Target, a DUF1795 domain-containing protein from Rhodobacterales: MFVFNEGTLDLPDSWKDQTINVISSTAAMEPGLTVSITRDTLPWGMGFSEYVEDQIKQIEDALDEFKLMGRKPATLSRAAAYEIECSWKAKQGPIHQIITTIQLADNRAMVITASVPGAMTPSQQTEVRRIVSTLNLQPRRS

Starting design, a 78-residue minibinder: GKTADVRQPIYFSDGGRLEVLVRATVPADTGDLELEALDFRYFGGTRPALARQLSTKEGVEDFLETHLIFFFIQRANR

Structure prediction before any mutation:
Amino acid sequence: MFVFNEGTLDLPDSWKDQTINVISSTAAMEPGLTVSITRDTLPWGMGFSEYVEDQIKQIEDALDEFKLMGRKPATLSRAAAYEIECSWKAKQGPIHQIITTIQLADNRAMVITASVPGAMTPSQQTEVRRIVSTLNLQPRRS
Amino acid sequence: GKTADVRQPIYFSDGGRLEVLVRATVPADTGDLELEALDFRYFGGTRPALARQLSTKEGVEDFLETHLIFFFIQRANR
């Protein structure tokens, strides 16, 4: 079953949901904070830990002035997860991100990327981690 | 280096949709990612400031860098 904002459709299993979610705060105390949610399928034979290490290497190799500020394992909604915190130089200036990768069933992953232009304040870091900690994964229903 | 053209629909929680064709280039030596919006169309959303941003090539490219950079890095490396 495919779920979207307005309802559901019963789609065949061979159809792929290509949804990317983007959410932005308009609150005055959180200017510029945005959250995106993307999804991926792990390459056949690759474990979650290896997937995360490969993700970090690809990011480090691809981003200008990349700085890994922290990394740690996590558990979210009873699923294995991994958090990284980084900064890098985008065309519009520095960007600070907290990226949480969550292991899903059936060799899938979900990636939650929180982003702020410039540097995140401690208050922003706390709010990002609070939002991510509220993740509630729902079992698929048929 | 690697270059990939990625066609990606992006769905916003307000019902907006950005359809984009992105050229992602990862040079073999430095890995400095470059994103170019070769084609794009945004429609159906309820936020005028976002619609203005997504009406230009530069605005779309800035959006993709801010929100989806890791997604395109991974696709370019596939």

The site spans a sheet and a neighbouring helix of the target. The sheet presents I20, V22, T34, S36, T38 and the acidic D40, with W88 and S115 on further strands. The helix presents Y51, Q55, Q58, I59 and A62, then gives way to a loop carrying L63 and D64. The binder meets this surface with its first strand, its second helix and the loop holding its residues 32 and 33. Nothing here is measured experimentally; all structures and binding effects are computational predictions.

Candidate 1 carries Y11D, in the binder's first strand, where Y11 makes a backbone-to-backbone hydrogen bond with target I20. This binder is predicted to bind about as strongly as the starting design, which remains the running best. D11 keeps that bond and also pairs with the backbone of target V22. The position seems to work through its main chain, which would explain why such different side chains fare alike.

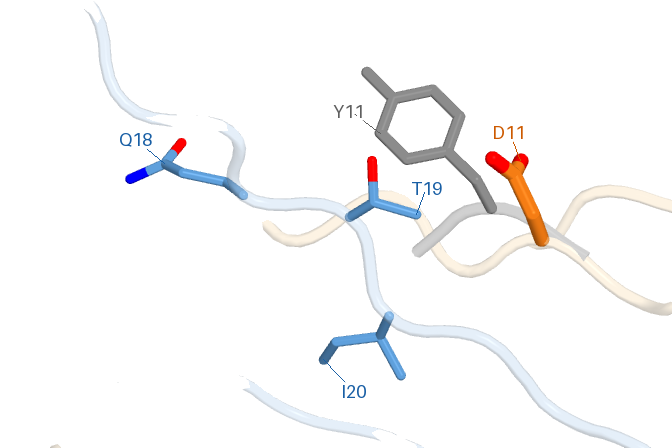
Y11D beside target Q18, T19 and I20, with the old side chain in gray, the new one in orange and target residues in blue. These views use one predicted model apiece and draw its polar contacts as dashes; some don't hold up in repeat predictions, and the text doesn't count them.

Candidate 2 carries F71L, in the second helix, where the F71 ring rests against target I20 and T38. In the model, F71L appears detrimental to binding, and it is dropped. The leucine cannot be placed reliably, so its contacts are unknown. One possibility is that it is too small to cover the stretch of sheet that the ring spans.

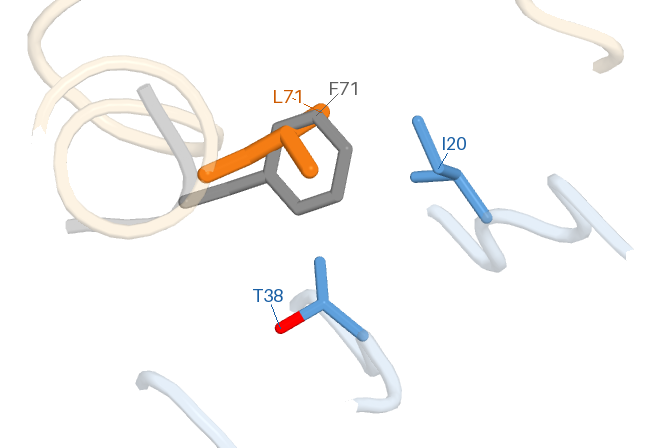
F71L, shown with target I20 and T38.

Candidate 3 carries T66Y. Binder T66, in the second helix, has a backbone hydrogen bond to target S115. The computed outcome for engagement of the target is essentially no change, and T66 stays. The tyrosine hydrogen-bonds to the backbone of target G32 and lies against Q92, I95, V116 and P117, but the bond to S115 is gone. The new contacts may only offset that loss and the cost of fitting in a large ring.

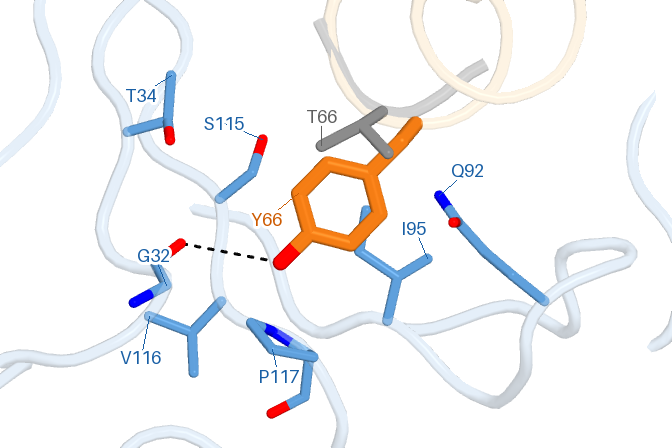
T66Y among target G32, Q92, I95, S115, V116 and P117.

Candidate 4 carries D32K, in the binder loop, where D32 sits close to another negative charge, target D64. With this mutation, the binder is expected to attach more firmly, and it becomes the running best. K32 hydrogen-bonds to the backbone of target D61 and leans on A62. The likely benefit is twofold: repulsion from an acidic stretch of the target is removed, and a long, positive side chain can reach a backbone carbonyl at the end of the target helix.

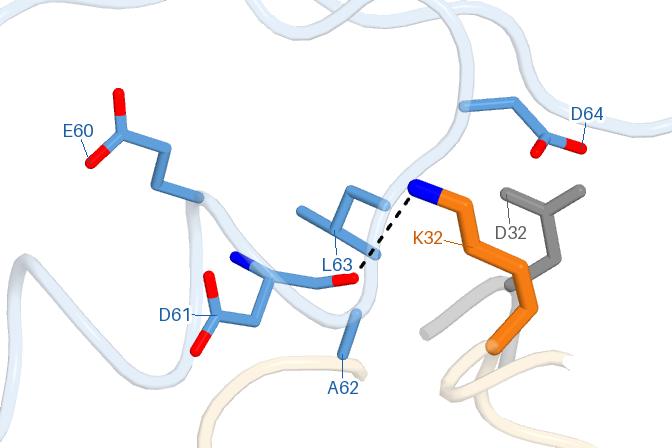
D32K next to target E60, D61, A62, L63 and D64.

Candidate 5 carries R78L, at the binder's C-terminus, where R78 forms a salt bridge with target D40. This binder is predicted to bind far more weakly than the running best and is set aside. The leucine finds no lasting contact with the target. Elsewhere, binder N77 lets go of target Q58 and binder D62 loses its hydrogen bond to target Q92, although binder E61 gains a salt bridge with target K91. The terminal charge pair probably anchors this end of the helix, with effects along its length.

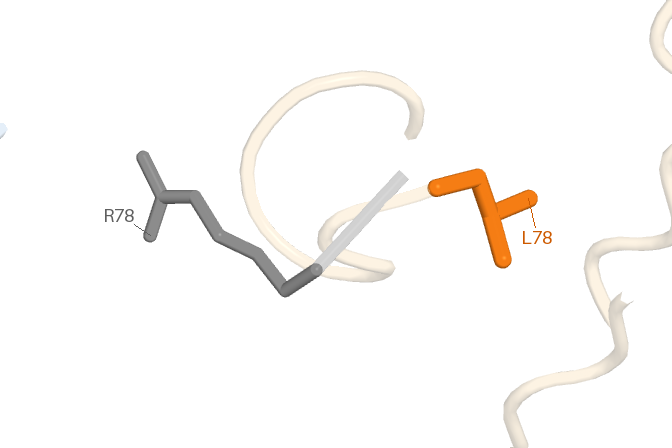
R78L, with the old binder laid onto the new pose and no target residue near enough to draw.

Candidate 6 carries L68F, in the second helix, where L68 touches target I20. The mutation appears harmful to predicted binding, so L68 stays. The phenylalanine reaches target V22, S36 and T38 as well as I20, and binder E61 forms a salt bridge with target K91. These added contacts do not explain the loss. The ring may crowd the space between binder helix and target sheet, or cover hydroxyl groups that prefer water.

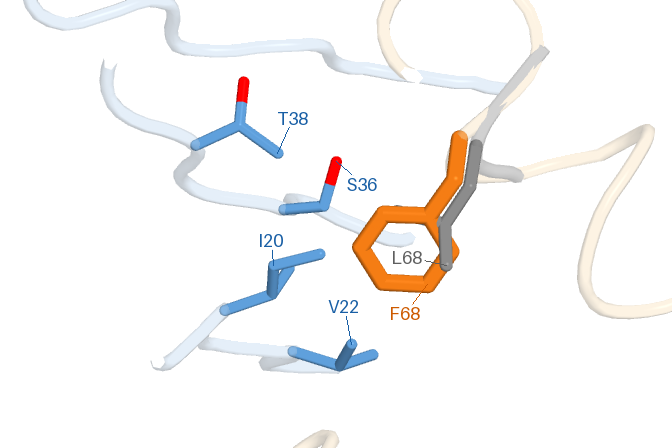
L68F against target I20, V22, S36 and T38.

Candidate 7 carries I69A. Binder I69, also in the second helix, presses against target L63 and W88. The modelled outcome for engagement of the target is a large improvement, and I69A joins D32K in the running best. The alanine still touches W88 but no longer reaches L63. Plausibly, the branched isoleucine is too bulky here and a methyl group lets the helix seat better. Alanine also favors helical structure, which may contribute.

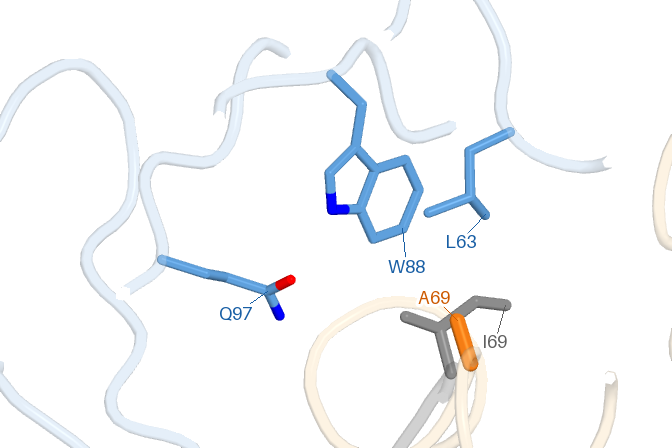
I69A near target L63, W88 and Q97.

Candidate 8 carries R78N, replacing the arginine that pairs with target D40 by a neutral polar residue. With it, the binder is expected to hold the target less firmly, and R78 is retained. The asparagine makes no stable contact with the target. Taken with R78L, this suggests that the position needs positive charge and reach, and that polarity alone is not enough.

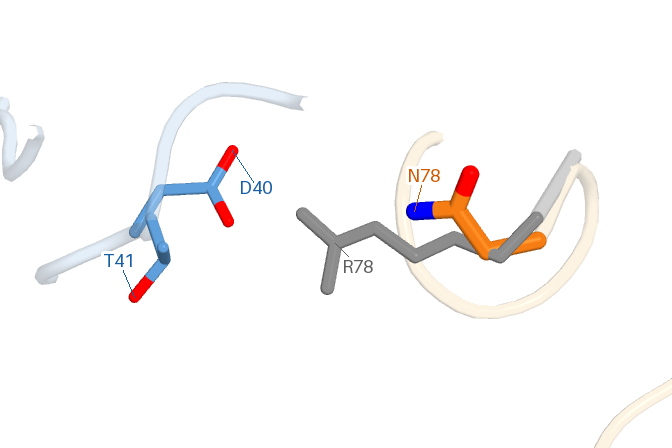
R78N, shown with target D40 and T41.

Candidate 9 carries L33A, in the binder loop, where L33 shares a backbone-to-backbone hydrogen bond with target A62. Its predicted binding is weaker than that of the running best, and it is not kept. A33 preserves the bond and touches A62, but its neighbour K32 loses its contacts with target D61 and A62. The leucine side chain may therefore act indirectly, shaping the loop so that the lysine meets the target.

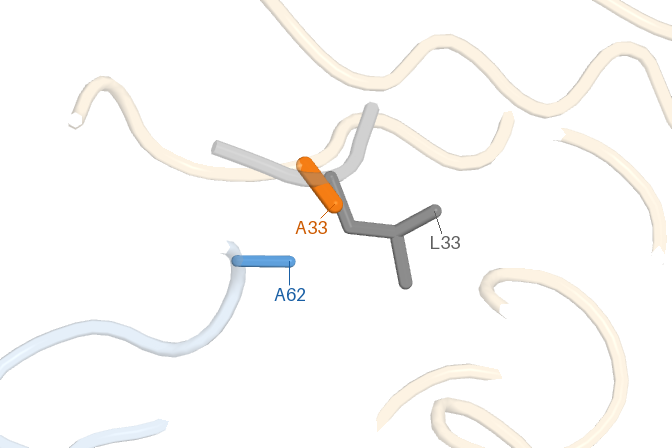
L33A beside target A62.

Candidate 10 carries D62S, in the second helix, where D62 lies against target Q92 and hydrogen-bonds to it. D62S appears inconsequential for computed binding, and the running best is unchanged. The serine stays in contact with Q92 without the hydrogen bond, while binder E65 gains contact with target K91. Either the bond is worth little, as is common where water competes, or the new contact makes up for it.

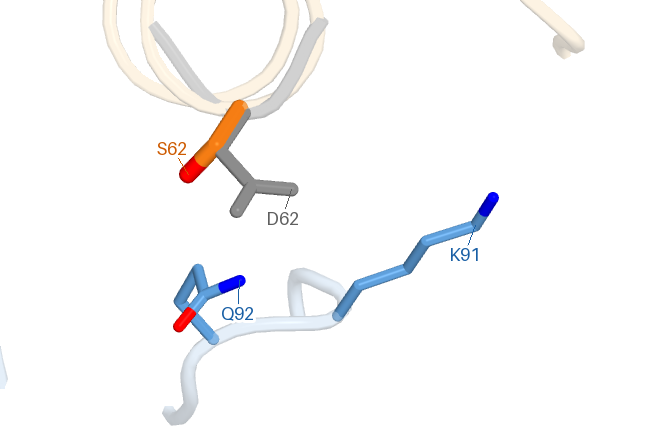
D62S next to target K91 and Q92.

Candidate 11 carries I73H. Binder I73 projects from the second helix onto target Q58, A62 and L63. The predicted outcome is a large loss of engagement, so I73 stays. The histidine touches target Q58, I59 and A62 but not L63. Binder F70 gains contact with target I99, and binder Q74 with target D40 and Q55, without rescuing the design. A flat, polar ring probably fits this largely aliphatic patch less well than isoleucine does.

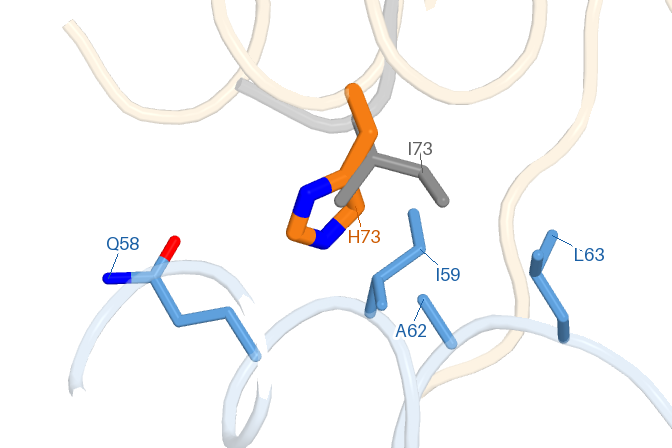
I73H against target Q58, I59, A62 and L63.

Candidate 12 carries H67M and I73S, both in the second helix. H67 rests on target T34 and has a backbone hydrogen bond to target S36, while I73 covers target Q58, A62 and L63. With both mutations, the binder is expected to attach far less firmly, and neither is carried forward. M67 reproduces the histidine's contacts, whereas S73 only grazes target Q58, I59 and A62. Binder F70 and Q74 pick up contacts with target I99 and Q55, respectively. Lost nonpolar packing at position 73 is the likelier cause, though the mutations are not tested apart.

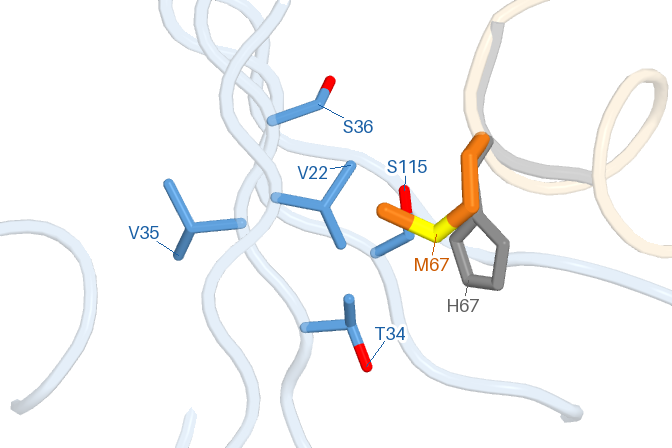
H67M among target V22, T34, V35, S36 and S115.

Candidate 13 carries S13R and I73R. Binder S13, in the loop after the first strand, pairs through its backbone with target V22 and touches I23; binder I73 sits on target Q58, A62 and L63. This binder is predicted to bind much more weakly than the running best and is discarded. R13 keeps the serine's contacts. R73 lies along target Q58, I59 and A62, and binder Q74 gains contacts with target D40 and Q55. An effect of S13R cannot be excluded, but histidine, serine and arginine at position 73 all lose target L63, which points to a need for a hydrophobic side chain there.

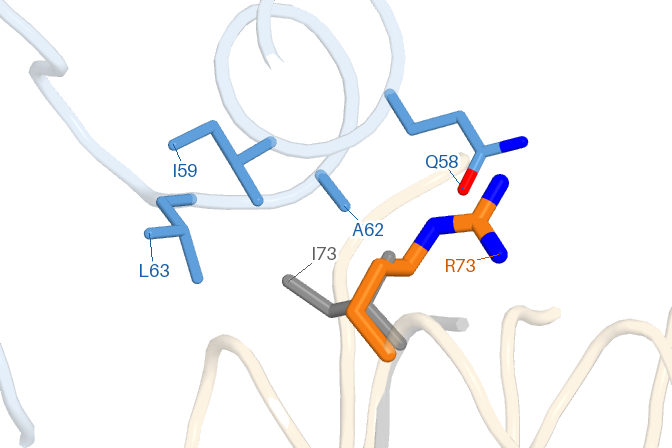
I73R, shown with target Q58, I59, A62 and L63.

Candidate 14 carries K32L and D62Y. Binder K32 hydrogen-bonds to the backbone of target D61 and touches A62, and binder D62 touches and hydrogen-bonds to target Q92. In the model, the pair appears detrimental to binding, and it is dropped. L32 lies against target A62 and D64, and Y62 against target Q92, with neither hydrogen bond surviving. Since D62S gives up the Q92 bond at no clear cost, the likelier problem is leucine replacing lysine beside acidic residues, although the bulky tyrosine may also matter.

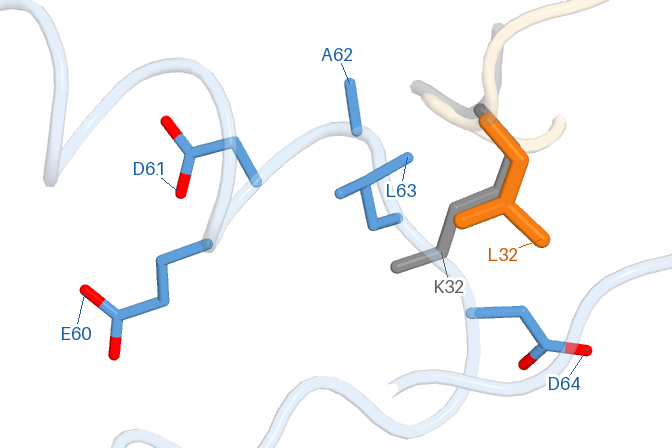
K32L beside target E60, D61, A62, L63 and D64.

Candidate 15 carries H67N and F70L, in the second helix. H67 contacts target T34 and, through its backbone, S36; in the running best, F70 lies against target Q55, I59 and V111. The computed outcome for engagement is an improvement, and both mutations enter the running best. N67 keeps the histidine's contacts. L70 retains Q55 and I59 but not V111, and binder Q74 loses a hydrogen bond to target D40. The contacts do not account for the gain. Smaller side chains may let the helix settle more easily, but neither mutation can be credited alone.

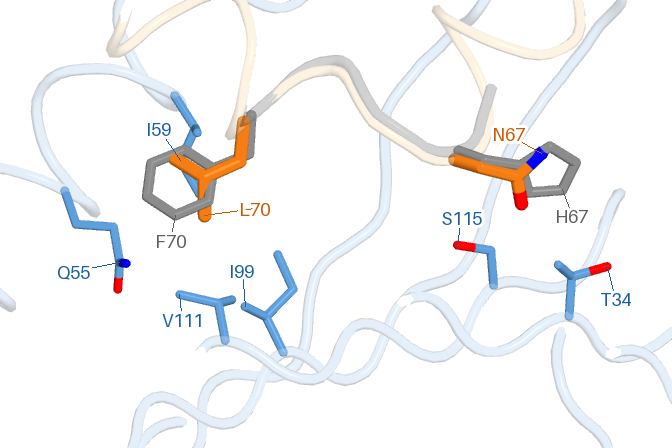
H67N and F70L among target T34, Q55, I59, I99, V111 and S115.

Candidate 16 carries Y11D, now on a background where Y11 touches target T19 and pairs with the backbone of target I20 and V22. With it, the binder is expected to attach about as firmly, and Y11 stays. D11 keeps these contacts, while binder P9 and S13 gain hydrogen bonds to the backbone of target I20 and S24, respectively. As in candidate 1, strand pairing seems to matter more here than the side chain.

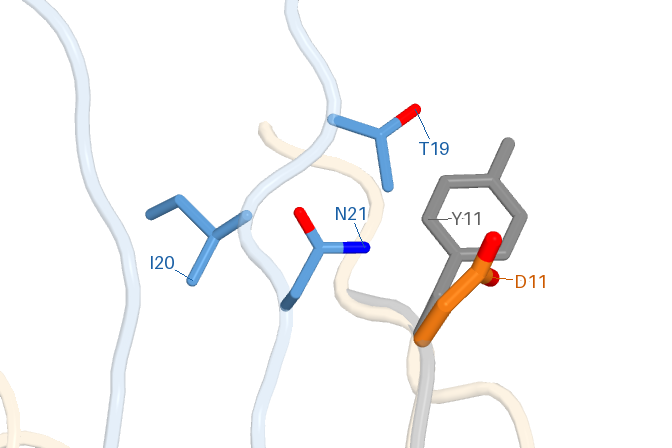
Y11D next to target T19, I20 and N21.

The best design overall is candidate 15, which carries D32K, H67N, I69A and F70L. Its interface is modelled with confidence, and it is predicted to bind far better than the starting design.

Final sequence: GKTADVRQPIYFSDGGRLEVLVRATVPADTGKLELEALDFRYFGGTRPALARQLSTKEGVEDFLETNLALFFIQRANR

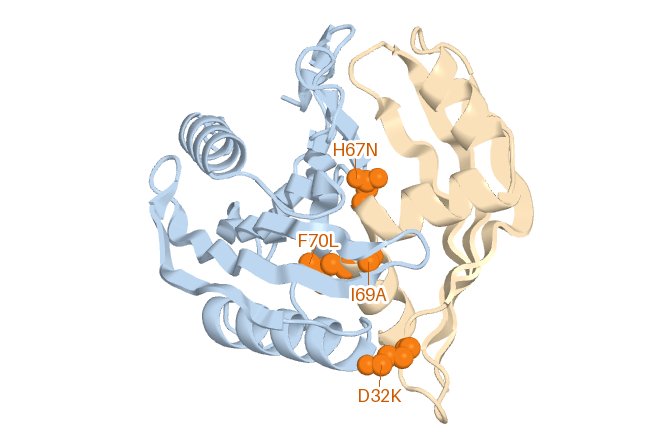
The whole final complex, with the target in pale blue, the binder in pale orange and the side chains that differ from the start as orange spheres.

Against this target, the predictions favor a binder that pairs a strand with the backbone of target I20 and V22 and lays a helix between the target's sheet and helix. On the binder helix, they favor an aliphatic I73 against target A62 and L63, and an aromatic F71 over target I20 and T38. Nearby, modest size is preferred: alanine at 69 facing target W88, leucine at 68, and asparagine at 67 together with leucine at 70. Positive side chains suit the acidic edges of the site, with R78 at target D40 and K32 near target D61 and D64, the lysine apparently supported by binder L33. Binder positions 11, 62 and 66 tolerate the single substitutions tried.

The predictions disfavor a polar or charged residue at binder position 73, a neutral one at 78 and an acidic one at 32, as well as smaller side chains at 33 and 71 and extra bulk at 68 and 69. Fit seems to count for more than the amount of contact, since a side chain that touches more of this target is not necessarily predicted to bind it better.